User: How does this nanobody sit on its target, a bacterial SCP2 domain-containing protein?

Target: MSELTARDVIMRMPEAFQPDKAQGVNATIQYSLTGEGGGDWYIVIAEGTCSVHEGRAEKADVTLTMDARDFVDIATGKLDAMKAFMSGKLKVSGNMMLATRLTSFFRMG

Starting design: EVQLQASGGGLVQAGGSLRLSCAASGRTSNIFIMAWFRQAPGKEREFVTAILVRSGGTSYTDSVKGRFTISRDNAKNTVYLEMNSLKPEDTAVYYCATRELDVDRDGRQQVSPFYWGQGTQVTVSS

Predicted starting complex, target first:
Amino acid sequence: MSELTARDVIMRMPEAFQPDKAQGVNATIQYSLTGEGGGDWYIVIAEGTCSVHEGRAEKADVTLTMDARDFVDIATGKLDAMKAFMSGKLKVSGNMMLATRLTSFFRMG
Amino acid sequence: EVQLQASGGGLVQAGGSLRLSCAASGRTSNIFIMAWFRQAPGKEREFVTAILVRSGGTSYTDSVKGRFTISRDNAKNTVYLEMNSLKPEDTAVYYCATRELDVDRDGRQQVSPFYWGQGTQVTVSS
């Protein structure tokens, strides 16, 4: 595949998960991706594991809202997450302290 | 309410250095992130760099990486921007900005809108 989609990226997040970086974390993180290639997925981190689910979680500890292409750019290192947040491209609600740690839970692709 | 005072701008030759400072005063206990933005004539305000107050984590826009360094003096509620190897394209009004982390009565964390300081002019001549 010459072009990476948001679905491609989010479905591979469990493979990139670093359990040692998420010690003691039990949380549900909602991704609300807009625009072309967008959709709703959530990840569940519990007891050193990470799973991904399509759709909207009943309750999320953190909700991340962004354009699907920006999500792919963040995941591939083309766009810095803090820059995206400060520029309004990444909207975050919920547990902000957990949100600042999310990038450390996953190996940068 | 938080108030921001930016200073340290000026005229400098290409290749030169400047140090900007941004002092926060008033209600500062909930400051979550402090940042520098810049606006060149005829352009929109753009992100330059930011520092997370608690962890010290930093981020830089690509065009300034390796040349600019943000730092924070916790005792003075002040951030600094060390600007080295300045280029004419760095010419802009530089703005200090901050956001606060508030906890609502349900215990949920919310991020405030931006608080902006007055800008300080940086002019880099060739």

Expert: With each chain numbered sequentially, binder I33, F37, F47, A50, L52 and F114 gather around target M82 and M86, while binder F32, L101, Q109 and V111 cover the target's F85 and M96 patch. Binder S59 and T61 hydrogen-bond to target D80 and K83, respectively. All structures and outcomes here are computed, not measured.

User: Binder L52 rests on target M82, and R54 grazes target M97. How do L52M and R54Q affect binding?

Expert: Negatively, the prediction says. No reliable pose emerges, perhaps because flexible methionine fits less snugly than leucine.

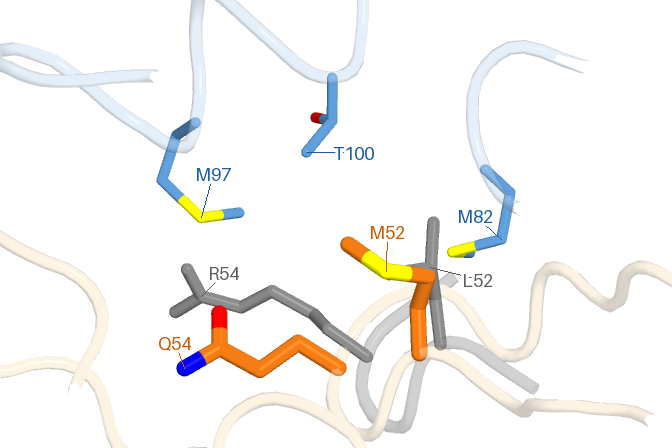
L52M and R54Q near target M82, M97 and T100, with old side chains gray, new ones orange and target residues blue. Throughout, dashed lines are the polar contacts of just the one model drawn; the text counts only contacts that most of the models share.

User: Binder F32 touches target F85, M96 and T100, and R99 brushes target F85. Is the complex more or less stable with F32Y and R99S?

Expert: Far less stable, as modelled, with no dependable pose. The added hydroxyl may suit this greasy patch poorly.

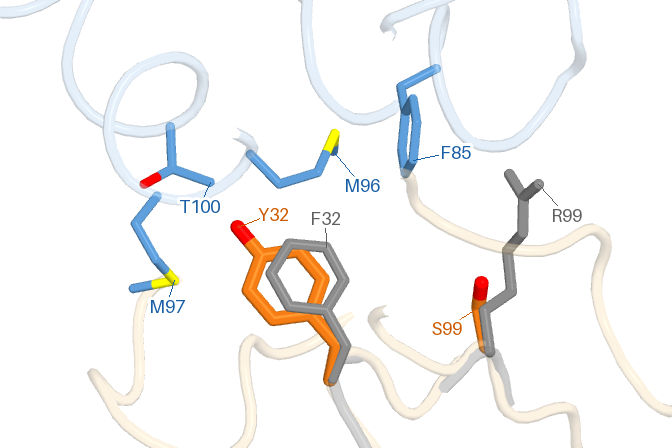
F32Y and R99S near target F85, M96 and T100.

User: Binder S59 contacts target D80 and M82, and F114 meets target M86. Would S59A with F114W disrupt binding?

Expert: No, predicted binding is about level, so the starting design stays. A59 touches target K83 and M86, while W114 only skims the surface. Contacts gained and lost elsewhere may cancel.

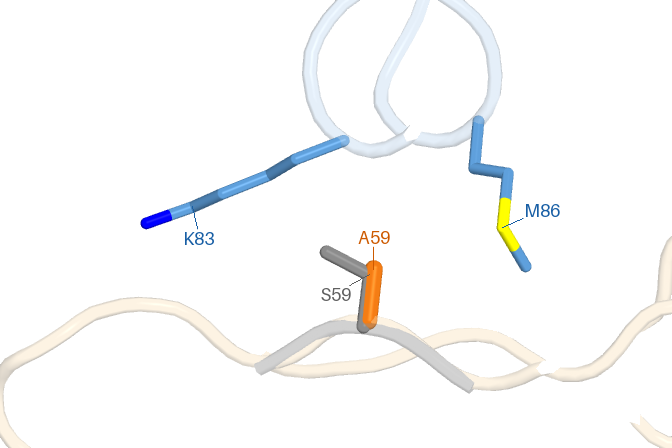
S59A beside target K83 and M86.

User: Binder I33 and L52 share target M82, and I33 also reaches M86. What is the impact of I33W with L52D?

Expert: Strongly negative in the prediction, leaving the pose uncertain. Bulk and charge probably fit badly against these methionines.

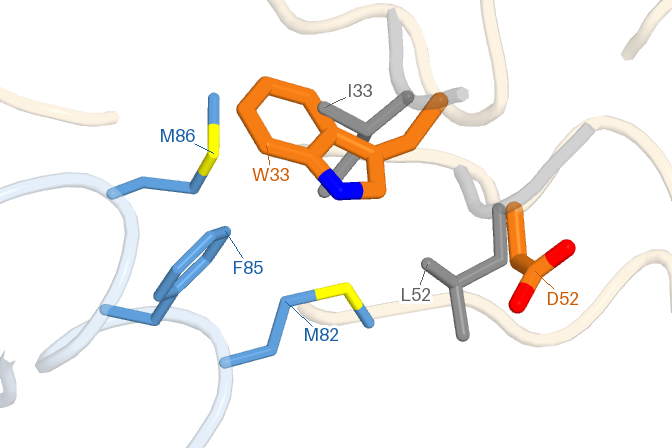
I33W and L52D near target M82, F85 and M86.

User: Binder Q109 hydrogen-bonds to target M96's backbone, and V111 touches target F85 and M96. How stable is the complex with Q109E and V111Y?

Expert: Far more stable, as computed, making this the best design so far. Neither new residue holds a steady contact. The pose shifts, bringing binder A35 onto target M86 and breaking binder T61's hydrogen bond, among other contacts. This leaves the gain unexplained.

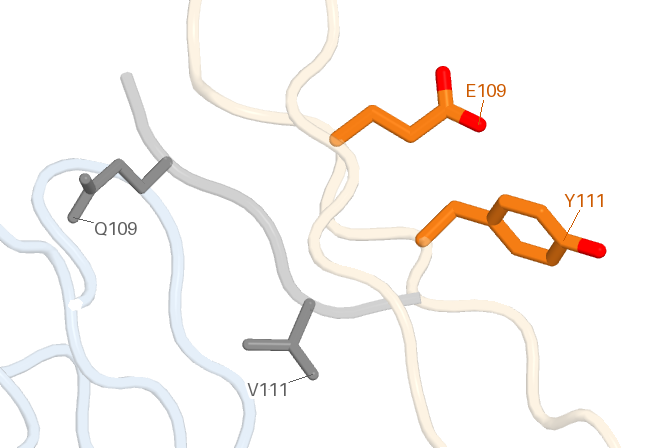
Q109E and V111Y, with no target residue close enough to draw.

User: Binder I33 now touches target M82, F85 and M86, while V53 has no steady partner. Would I33G with V53W disrupt binding?

Expert: Yes, severe disruption is predicted, with no clear pose. Glycine probably leaves a hydrophobic gap.

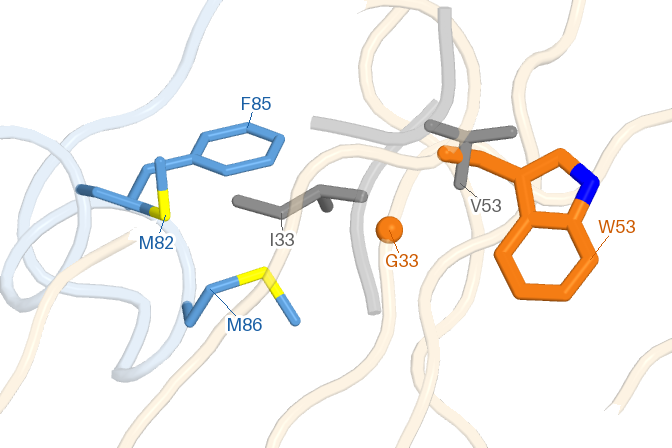
I33G and V53W with target M82, F85 and M86.

User: Binder R99 now lies against target F85 and M86, hydrogen-bonding to the backbone of F85 and L90. How does R99K affect binding, paired with I33P on the same patch?

Expert: Very negatively, as modelled, and placement becomes unreliable. Lysine may miss arginine's hydrogen bonds, and proline may distort CDR1.

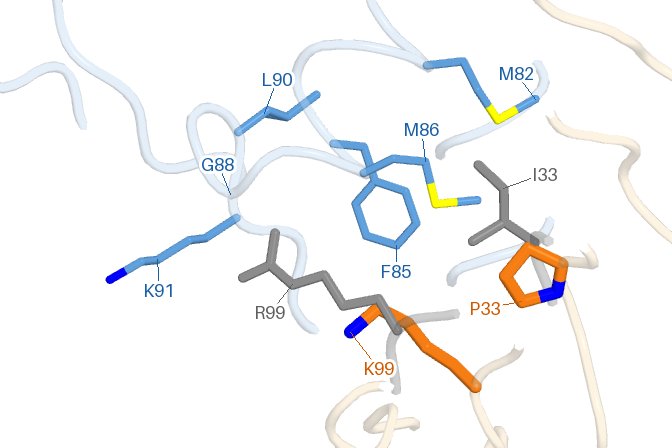
R99K and I33P near target M82, F85, M86 and L90.

User: Binder Q110 leans on target K91, and I33 keeps its hydrophobic partners. Do I33F and Q110E raise or lower stability?

Expert: They lower predicted stability sharply, giving no trustworthy pose. The ring may crowd the target's methionines.

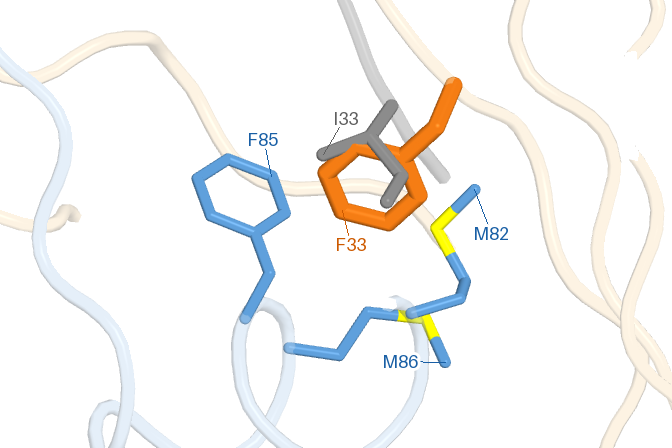
I33F beside target M82, F85 and M86.

User: Binder D106 has no lasting contact, and F114 touches target M86. Would D106S with F114V disturb binding?

Expert: No, computed binding is about the same, and neither change is kept. S106 stays free and V114 just grazes M86, suggesting the ring is dispensable.

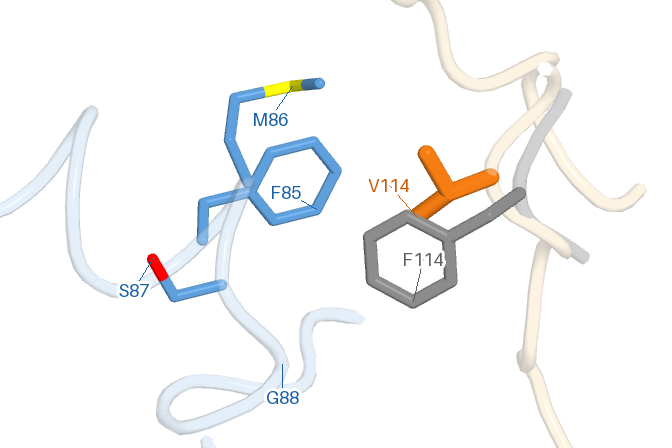
F114V near target F85, M86 and S87.

User: Binder I33 and S59 both touch target M82, and S59 hydrogen-bonds to target D80. What do I33L and S59D do to binding?

Expert: The expected effect is strongly negative, with no settled pose. Aspartate may repel D80, and leucine's different branching may fit poorly.

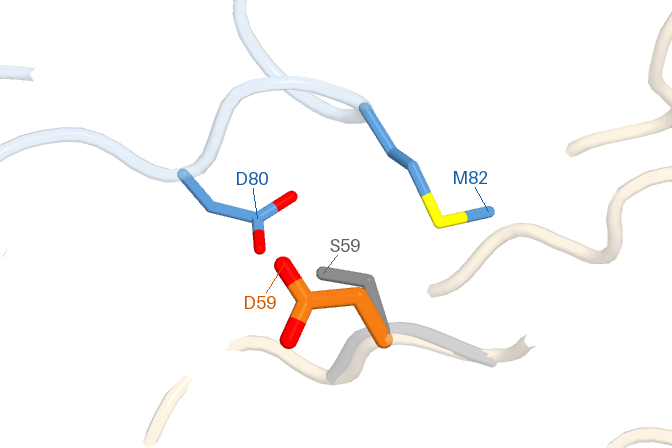
S59D beside target D80 and M82.

User: Binder V103 and Y111 lack steady contacts. Is the complex more or less stable with V103T and Y111P?

Expert: More stable, by prediction, so this candidate becomes the best design so far. T103 stays free, but in a shifted pose P111 meets target F85. Binder F32 regains target T100, and binder R108 hydrogen-bonds to target T63 and A60's backbone. Proline may hold CDR3 in a useful shape.

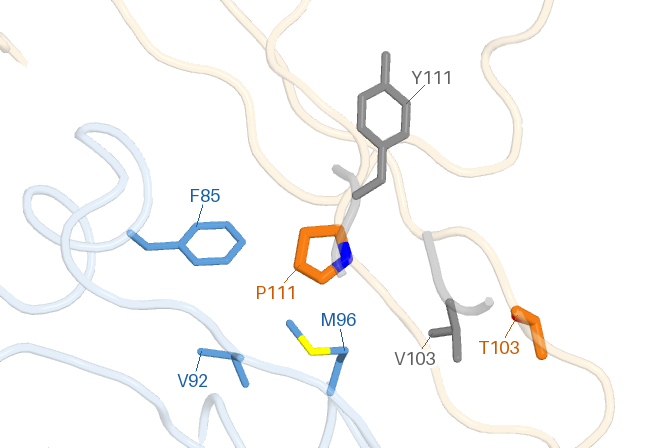
Y111P and V103T with target F85, V92 and M96.

User: Binder L101 touches target M96, and F114 target M86. Would L101T with F114V disrupt binding?

Expert: No, predicted binding improves, and both changes carry forward. Each residue keeps its partner, and binder R54 settles against target M97. Smaller side chains may allow closer seating, though neither change is tested alone.

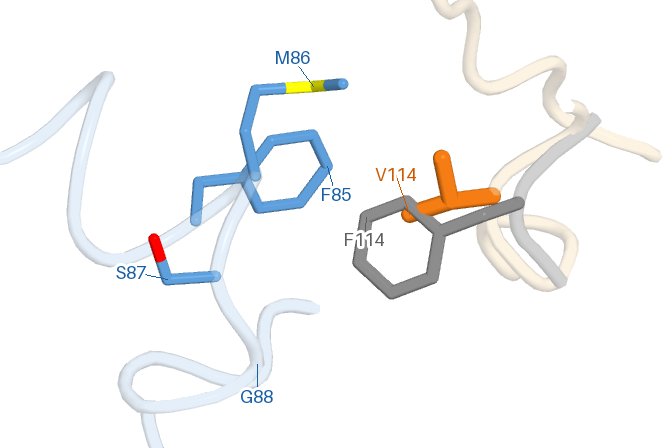
F114V near target F85, M86 and S87.

User: Binder L52 touches target M82 and T100, and S59 still bonds to target D80. What is the impact of L52T with S59R?

Expert: Very negative, as computed, with no convincing pose. Threonine offers less hydrophobic surface, and arginine may be too long despite complementing D80's charge.

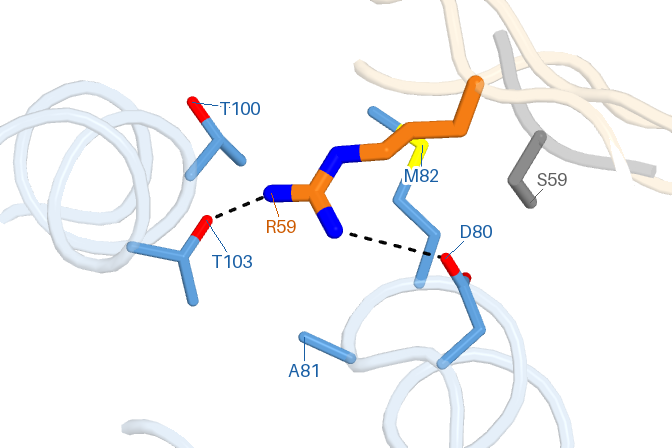
S59R near target D80, M82 and T100.

User: Binder F32 covers target F85, M96 and T100, and R54 meets target M97. How stable is the complex with F32L and R54G?

Expert: Less stable, as modelled. L32 misses T100, G54 loses M97, and binder R108 lets go of target A60 and G94. The shorter side chains probably lack the reach.

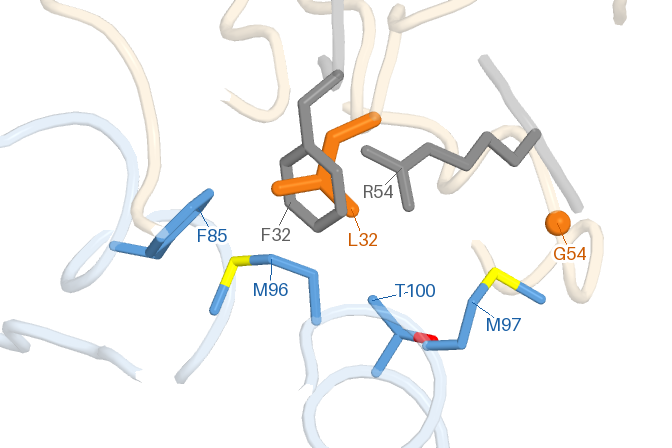
F32L and R54G near target F85, M96, M97 and T100.

User: Binder S59 hydrogen-bonds to target D80, and R99 to target F85's backbone. Would S59R with R99P disrupt binding?

Expert: Yes, heavily in the prediction, leaving the pose unresolved. Proline cannot donate that hydrogen bond, and arginine may crowd position 59.

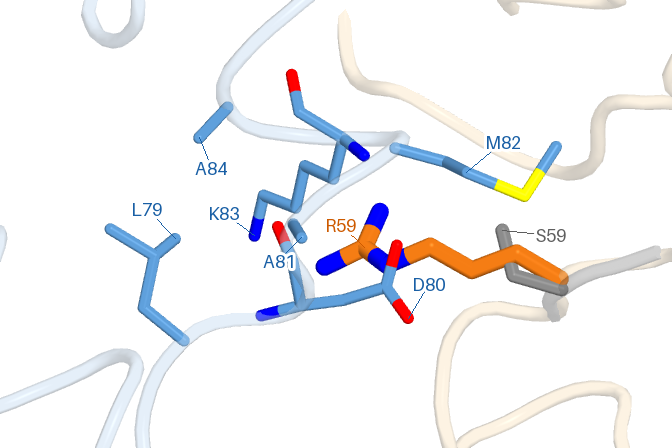
S59R near target D80, M82 and K83.

User: Binder I33 sits against target M82, F85 and M86, and T98 brushes target M86. How do I33W and T98V affect binding?

Expert: A large loss is predicted, without a credible pose. Tryptophan probably overfills isoleucine's space.

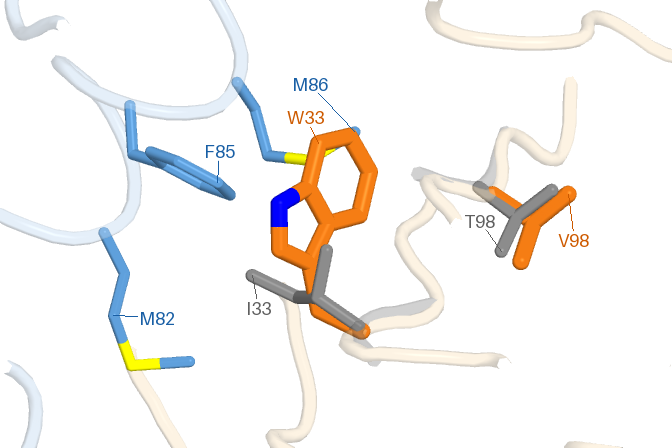
I33W and T98V near target M82, F85 and M86.

User: Binder R54 rests on target M97, and Q110 skims target S93. Do R54Q and Q110L raise or lower stability?

Expert: They lower computed stability. Q54 keeps M97 and L110 has no steady partner. Binder R108 loses target A60 and G94, and binder E109 loses its backbone bond to G94, suggesting a loosened CDR3.

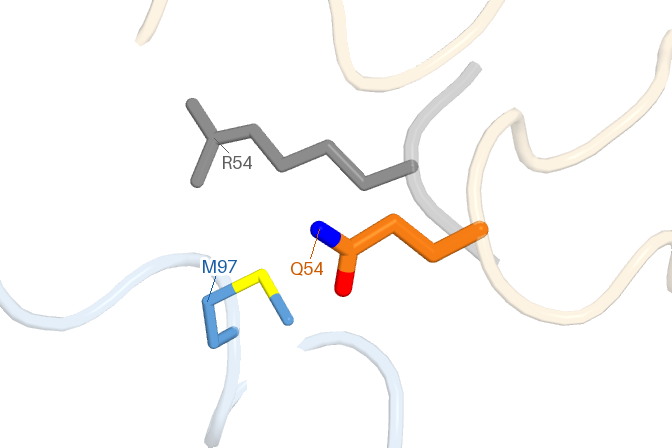
R54Q beside target M97.

User: Which design comes out best, and what does this target want?

Expert: The design carrying L101T, V103T, Q109E, V111P and F114V, which is predicted to bind far better than the start.

Its sequence: EVQLQASGGGLVQAGGSLRLSCAASGRTSNIFIMAWFRQAPGKEREFVTAILVRSGGTSYTDSVKGRFTISRDNAKNTVYLEMNSLKPEDTAVYYCATRETDTDRDGREQPSPVYWGQGTQVTVSS

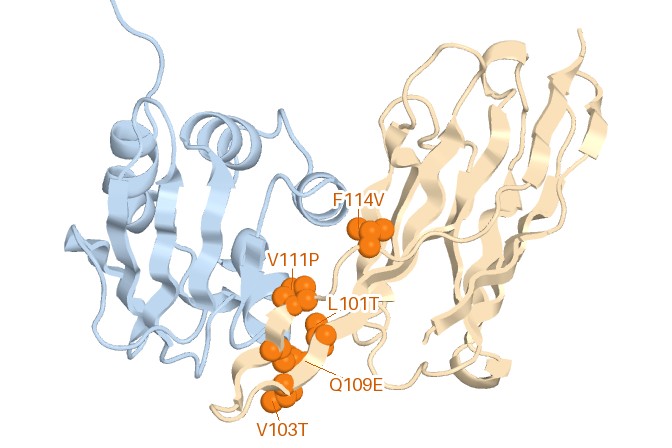
The final complex, with the target pale blue, the binder pale orange and side chains differing from the start as orange spheres.

The predictions favor hydrophobic cover for target M82, F85, M86 and M96, supplied by binder F32, I33 and L52 with help from A35, F37 and compact T101, P111 and V114. Around this they favor hydrogen bonds: small binder S59 to target D80, binder R99 to target F85's backbone, binder R108 to target A60, T63 and S93, and binder E109 to the backbone of target G94 and M96. Long binder R54 reaches target M97.

They disfavor replacing binder I33, L52 or R99, even conservatively, altering F32 or R54, and putting charge at position 59. Every candidate pairs two changes, so these preferences for single positions remain inferences.